The target is the ribosomal processing cysteine protease Prp from Ureaplasma diversum.

Target sequence: MIKIKAYKNALILNGHANFSAYGTDIVCAGVSAIVIGALNWFDQTTTKIQIKDGNCFISVLETDLKQQAYIEQIRTQLLAMVANYGSYLDLETINEFYRKEH

Starting minibinder sequence: LDEVFKEFEQKELKKLSEDDQKFAKLFLDQAKIIYELNPDDKELILKFIKNQGNAFIYAPKLAGEESKLKVSPELIDFIKKFVEKVAKALQ

Modelled complex:
Amino acid sequence: MIKIKAYKNALILNGHANFSAYGTDIVCAGVSAIVIGALNWFDQTTTKIQIKDGNCFISVLETDLKQQAYIEQIRTQLLAMVANYGSYLDLETINEFYRKEH
Amino acid sequence: LDEVFKEFEQKELKKLSEDDQKFAKLFLDQAKIIYELNPDDKELILKFIKNQGNAFIYAPKLAGEESKLKVSPELIDFIKKFVEKVAKALQ
Repeated sequence: MIKIKAYKNALILNGHANFSAYGTDIVCAGVSAIVIGALNWFDQTTTKIQIKDGNCFISVLETDLKQQAYIEQIRTQLLAMVANYGSYLDLETINEFYRKEH
Repeated sequence: LDEVFKEFEQKELKKLSEDDQKFAKLFLDQAKIIYELNPDDKELILKFIKNQGNAFIYAPKLAGEESKLKVSPELIDFIKKFVEKVAKALQ
């Protein structure tokens, strides 16, 4: 199962590399295509992108509304997948800005 | 651009195998979302759809280390033709 948390300015995906390829290759491939295809939309100088071993983290500045609209674009595209593949995807929308602990 | 989506959803999609139709439909649905959320920005629509199309062609390779899942030549042609038709429609 791929678990997704969508904040106003961040997207967190887990289970991408932990996802076995059996019988659900289209789901993993579709999620990868949506996220990877969107990476060059962002301003790399202000956007934090970490992709490692089935985890993906993207965050943009709280003051950058254009970049936040790209997060919303990705969320909308992933929601369309949940409608068709809900047993393999869990998406939680969190209407807050992502904050590293403190 | 509605006519390009209609042509591919109703005609070109049906030419693919049943398995390829599922992946192609997923791609078309994603491209439609890009269009519907950005209806006034032709450069953005084309850029985003091209990026997504390329990612769909190579996504099975990224889904696992040694993925045997390969996008068929017919599906690659479908995606490339769709992107080209979108580019022509947006000029």

All structures and binding outcomes described here were computed, and none was measured.

## Step 1: Positions 51 and 56

Asn51His/Phe56Trp, both in binder helix 3, had a negative predicted effect. His51 pressed against target Asn40 and Trp41, which asparagine had only grazed, and Trp56 spread from target Ala33 to Ala29 and Gly30. However, binder Gln30 lost its hydrogen bond to the backbone of target Gln77, so the larger rings may have disturbed the fit elsewhere.

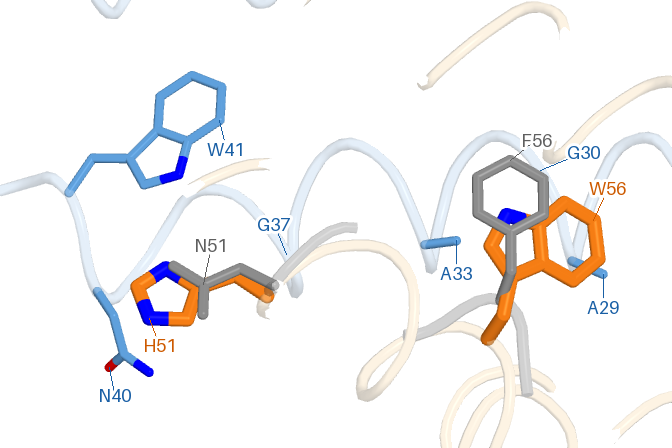
Asn51His/Phe56Trp near target Ala29, Ala33, Asn40 and Trp41, with old side chains gray, new ones orange and target residues blue. The close-ups each come from a single predicted structure, whose polar contacts are dashed; the text follows the consensus of the predictions, so the two can differ.

## Step 2: Positions 22 and 63

Lys22Tyr/Ala63Leu left computed binding about the same. Position 22, in helix 2, only brushed target Ile26 with either side chain. In the loop after helix 3, Leu63 gave up alanine's contact with target Cys28 and merely skimmed Ser32, so the added bulk found little to cover.

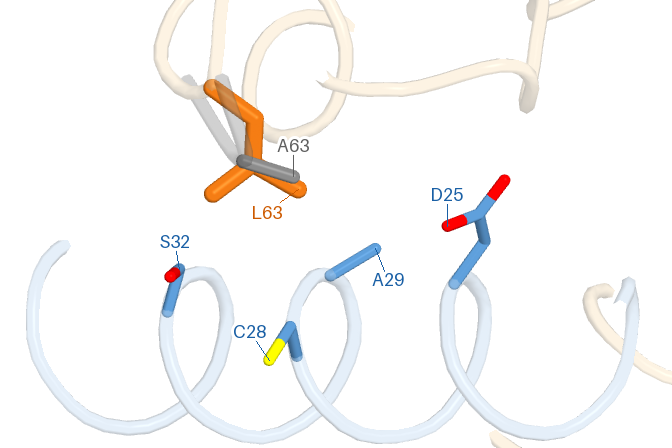
Ala63Leu near target Cys28 and Ser32.

## Step 3: Positions 33 and 55

Ile33Tyr/Ala55Val ranked far lower. Binder Ile33 had rested against target Thr76 and Gln77, and Ala55 against target Ala33. The variant could not be placed reliably, so its contacts are unknown, though either larger side chain might have crowded the interface.

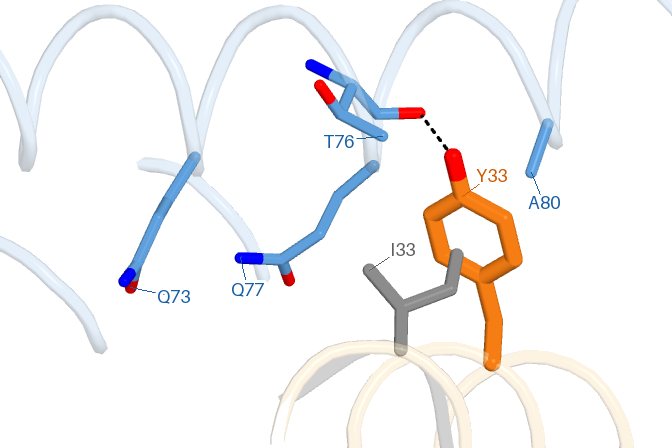
Ile33Tyr near target Thr76, Gln77 and Ala80.

## Step 4: Positions 48 and 52

With Phe48Leu/Gln52Asn in helix 3, computed binding went down sharply, and again no trustworthy arrangement emerged. Phe48 had lain against target Trp41 and Tyr70, while Gln52 had hydrogen-bonded to target Gln77 and the backbone of target Ile34. Both replacements are shorter and may have been unable to reach those partners.

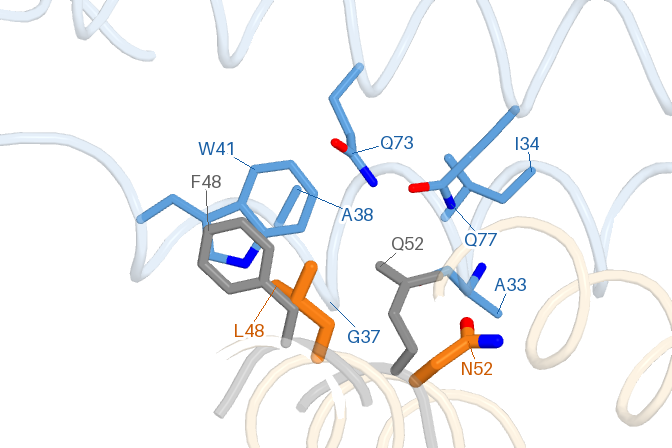
Phe48Leu/Gln52Asn near target Ile34, Trp41 and Gln77.

## Step 5: Positions 34 and 55

Ile34Ser/Ala55Met was predicted to bind more weakly, with its placement uncertain. Binder Ile34, in helix 2, had only lightly touched target Gln73 and Gln77. Like valine, methionine may have been too large for the space facing target Ala33, although the serine could also have been responsible.

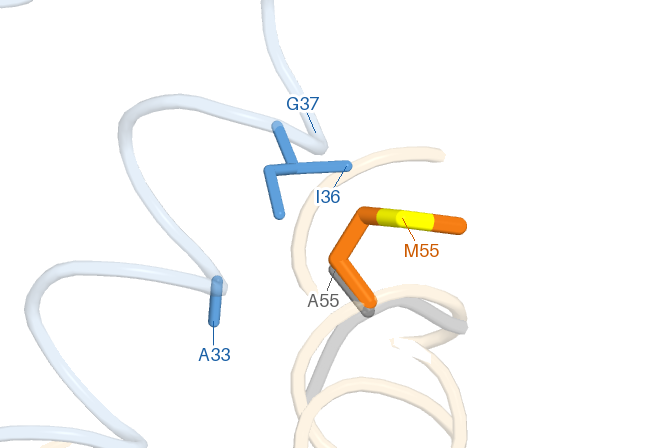
Ala55Met near target Ala33, Ile36 and Gly37.

## Step 6: Positions 22 and 59

Lys22Gln/Ala59Leu ranked about level with the starting design. Position 22 stayed at the fringe of target Ile26. Leu59, in helix 3, kept target Ala29 and added Ser32, while binder Leu26 gained target Ile26 and Gly30, but these extra contacts brought no evident benefit.

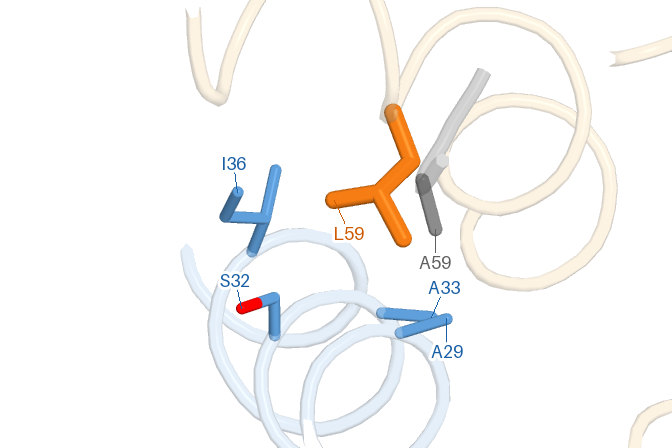
Ala59Leu near target Ala29 and Ser32.

## Step 7: Positions 64 and 65

Gly64Ile/Glu65Phe was predicted to bind much more tightly and became the best design so far. Neither loop residue had previously held a steady contact. Ile64 now nestled among target Val35, Ile36, Ile51 and Cys56, forming a backbone-to-backbone hydrogen bond with Gly54. Phe65 settled among target Ile2, Leu13, Asn14, Gly15, Cys28, Val31 and Gly54, and its backbone hydrogen-bonded to Ser32.

Replacing a flexible glycine and a charged glutamate with hydrophobic residues probably let the loop anchor in this largely nonpolar pocket between the target's helix and strands.

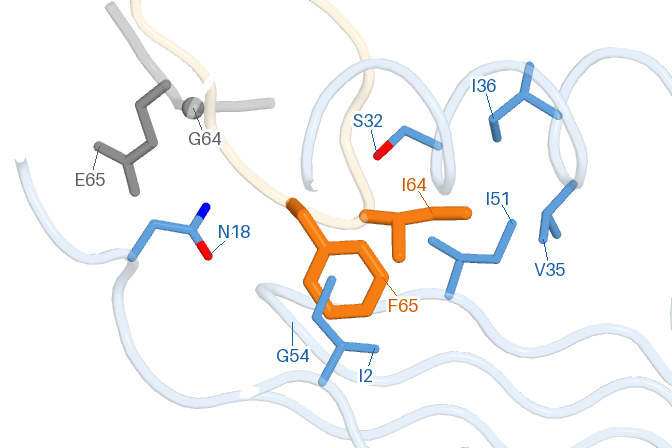
Gly64Ile/Glu65Phe near target Ile2, Ser32, Val35, Ile36, Ile51 and Gly54, with the old binder laid onto the new pose.

## Step 8: Positions 64 and 66

Ile64Gly/Glu66Lys ranked lower than the best design so far. The restored glycine lost the hydrophobic contacts and the backbone hydrogen bond, only skirting target Asp53 and Gly54. Position 66 was marginal with either charge, which suggests that losing the isoleucine was the main cost.

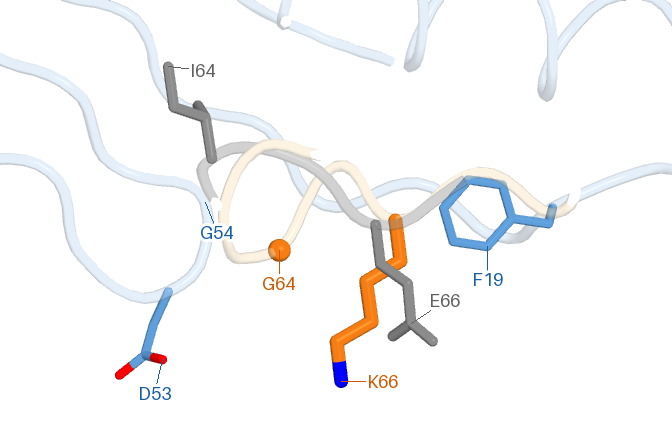
Ile64Gly/Glu66Lys near target Phe19, Asp53 and Gly54, with the old binder laid onto the new pose.

## Step 9: Positions 48 and 64

For Phe48Leu/Ile64Phe, the predicted effect was negative. Leu48 kept target Trp41 but lost Tyr70 and Gln73. Phe64 occupied the same pocket as isoleucine, yet neighboring Phe65 lost its backbone hydrogen bond to target Ser32. Poorer reach at 48, a shifted loop, or both could account for the result.

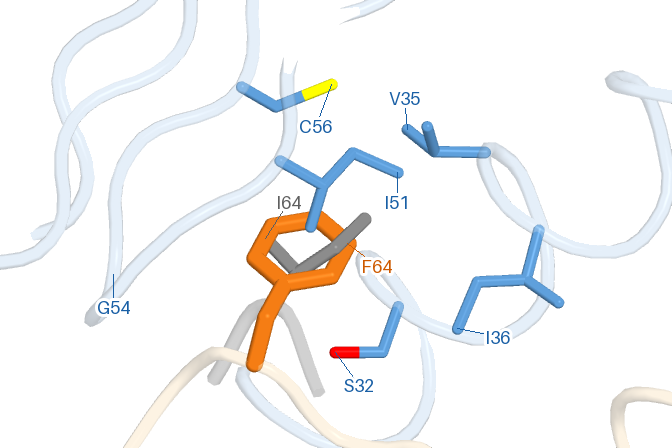
Ile64Phe near target Ser32, Val35, Ile36, Ile51 and Cys56.

## Step 10: Positions 47 and 62

Lys47Arg/Leu62Met, in helix 3, made little difference to computed binding. Lys47 had leaned on target Trp41, whereas arginine only grazed Asn40, Trp41 and Tyr70. Position 62 remained at the edge of target Ile36. Both substitutions preserved the side chain's general chemistry.

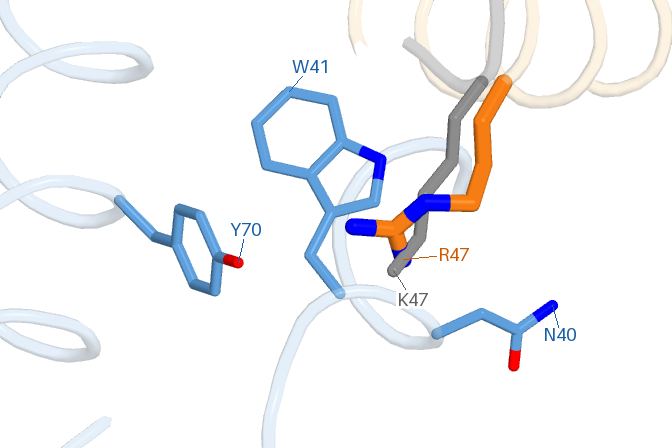
Lys47Arg near target Asn40, Trp41 and Tyr70.

## Step 11: Positions 30 and 47

Computed binding went down with Gln30Val/Lys47Arg. Val30, in helix 2, still touched target Ile34 and Gln77, but lacked the amide with which glutamine had hydrogen-bonded to Gln77. Binder Gln52 also switched a hydrogen bond from the backbone of target Ile34 to that of Ala38. Since Arg47 had been tolerated in step 10, valine was the likelier cause.

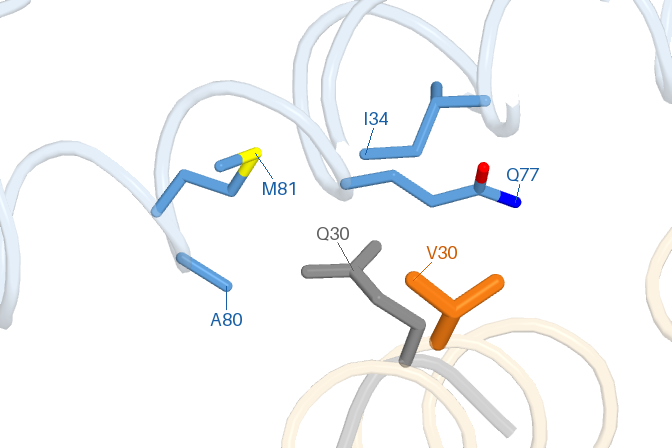
Gln30Val near target Ile34, Gln77 and Met81.

## Step 12: Positions 48 and 55

Phe48Met/Ala55Gly ranked higher and was carried forward. Unlike leucine, the long, flexible Met48 retained target Trp41, Tyr70 and Gln73, and its backbone also hydrogen-bonded to Trp41. Gly55 only brushed target Ala33 and Ile36, where alanine had made firm contact.

Meanwhile, binder Ile34 and Asn51 gained contact with target Trp41, and binder Leu44 with Tyr70. Removing the methyl group at 55 may have let helix 3 settle closer, consistent with the valine and methionine results there, but neither substitution was tested alone.

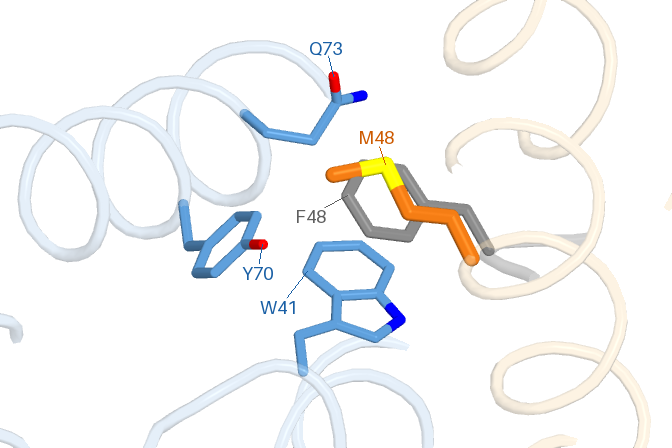
Phe48Met near target Trp41, Tyr70 and Gln73.

## Step 13: Positions 37 and 68

Leu37Asn/Lys68Ser had an essentially neutral predicted effect. Asn37, in helix 2, traded leucine's contact with target Thr76 for hydrogen bonds to Gln73 and Thr76. In the loop, Ser68 hydrogen-bonded to target Asp25, while Ile64 lost touch with target Cys56. The new bonds may have done little more than replace bonds to water.

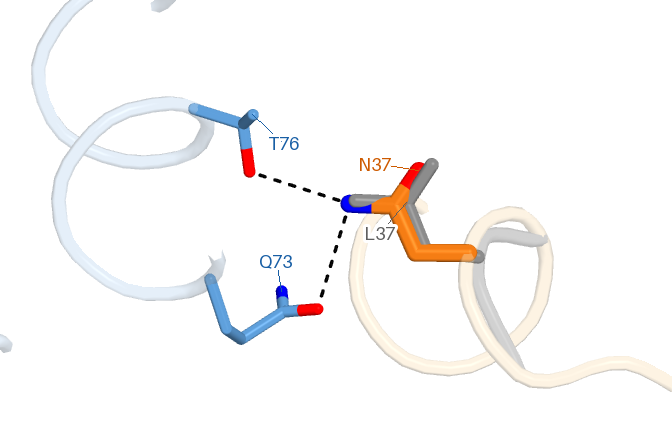
Leu37Asn near target Gln73 and Thr76.

## Step 14: Positions 26 and 47

Leu26Ile/Lys47Phe was predicted to bind more tightly and became the best design so far. In helix 2, the new isoleucine kept target Met81 and added target Ile26 and Tyr85, suggesting that its branching suited this hydrophobic patch. Phe47 met target Trp41 as lysine had, but offered it an uncharged aromatic ring. Either change could have supplied the gain.

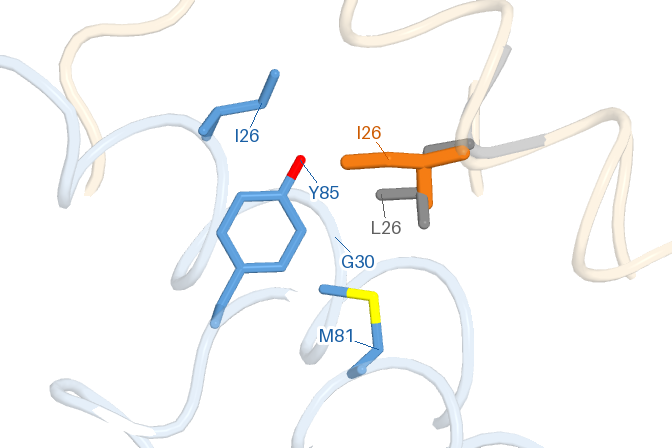
Leu26Ile near target Ile26, Met81 and Tyr85.

## Step 15: Positions 30 and 47

Gln30Ala/Phe47Gly ranked lower. Ala30 lost target Ile34 and glutamine's side-chain hydrogen bonding, although it still touched target Gln77 and bonded to it through the binder backbone. Gly47 no longer reached target Trp41, and binder Phe23 and Ile26 both came away from target Ile26. Trimming these side chains probably loosened both helices' hold.

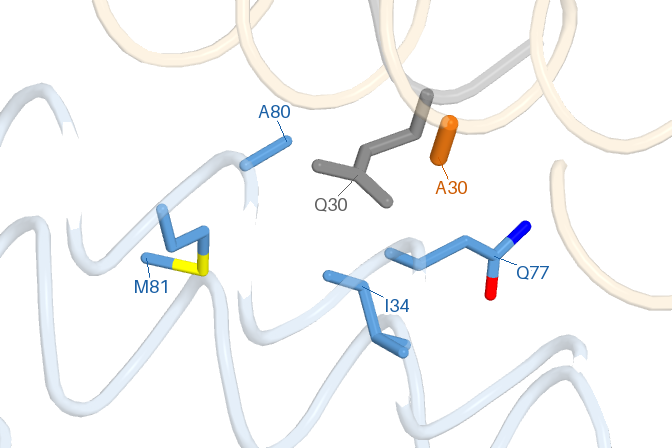
Gln30Ala near target Ile34, Gln77 and Met81.

## Step 16: Positions 30 and 60

With Gln30Lys/Pro60Val, computed binding went down steeply. Lys30 lay along target Ile34, Gln77 and Met81, but, like alanine, hydrogen-bonded to Gln77 only through its backbone. Val60, in helix 3, lost proline's faint contact with target Ala29, and binder Gln52 lost a hydrogen bond to the backbone of target Gly37. A poorly accommodated charge or an altered helix shape may have contributed, but the contacts alone do not explain so large a drop.

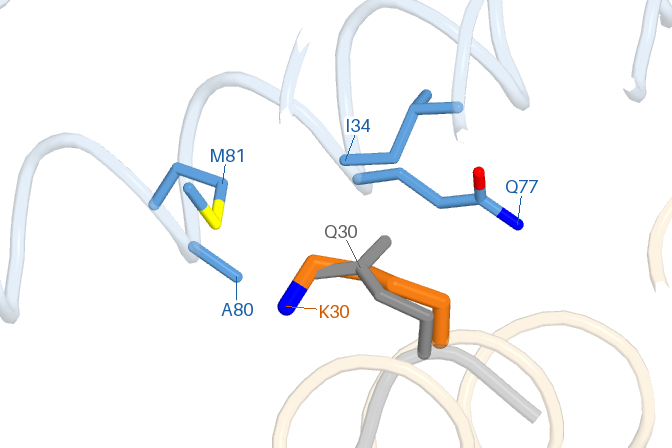
Gln30Lys near target Ile34, Gln77 and Met81.

## What the predictions favor

The best design overall came from step 14 and carried Leu26Ile/Lys47Phe/Phe48Met/Ala55Gly/Gly64Ile/Glu65Phe. It ranked far higher than the starting design, and its interface was modelled with confidence.

Final sequence: LDEVFKEFEQKELKKLSEDDQKFAKIFLDQAKIIYELNPDDKELILFMIKNQGNGFIYAPKLAIFESKLKVSPELIDFIKKFVEKVAKALQ

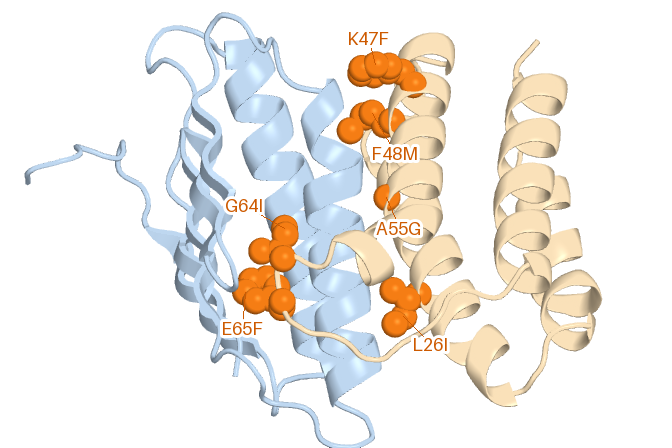
The whole final complex, with the target pale blue, the binder pale orange and side chains that differ from the start as orange spheres.

Above all, the predictions favored hydrophobic anchors in the binder's loop: isoleucine at 64 against target Val35, Ile36 and Ile51, and phenylalanine at 65 against target Ile2, Leu13 and Val31. They also favored covering target Trp41 with phenylalanine at 47 and methionine at 48, meeting target Met81 and Tyr85 with isoleucine at 26, and keeping position 55 as small as possible. These preferences were inferred from paired substitutions.

The polar center of the interface appeared to need glutamines at binder positions 30 and 52, both hydrogen-bonded to target Gln77 and to the target's backbone. Every design that replaced either ranked lower.

The predictions argued against larger side chains at 55, leucine at 48, and glycine or phenylalanine at 64, and gave reason for caution over tyrosine at 33 and added bulk at 51 and 56. Changes at peripheral positions such as 22, 62 and 68 offered no computed advantage.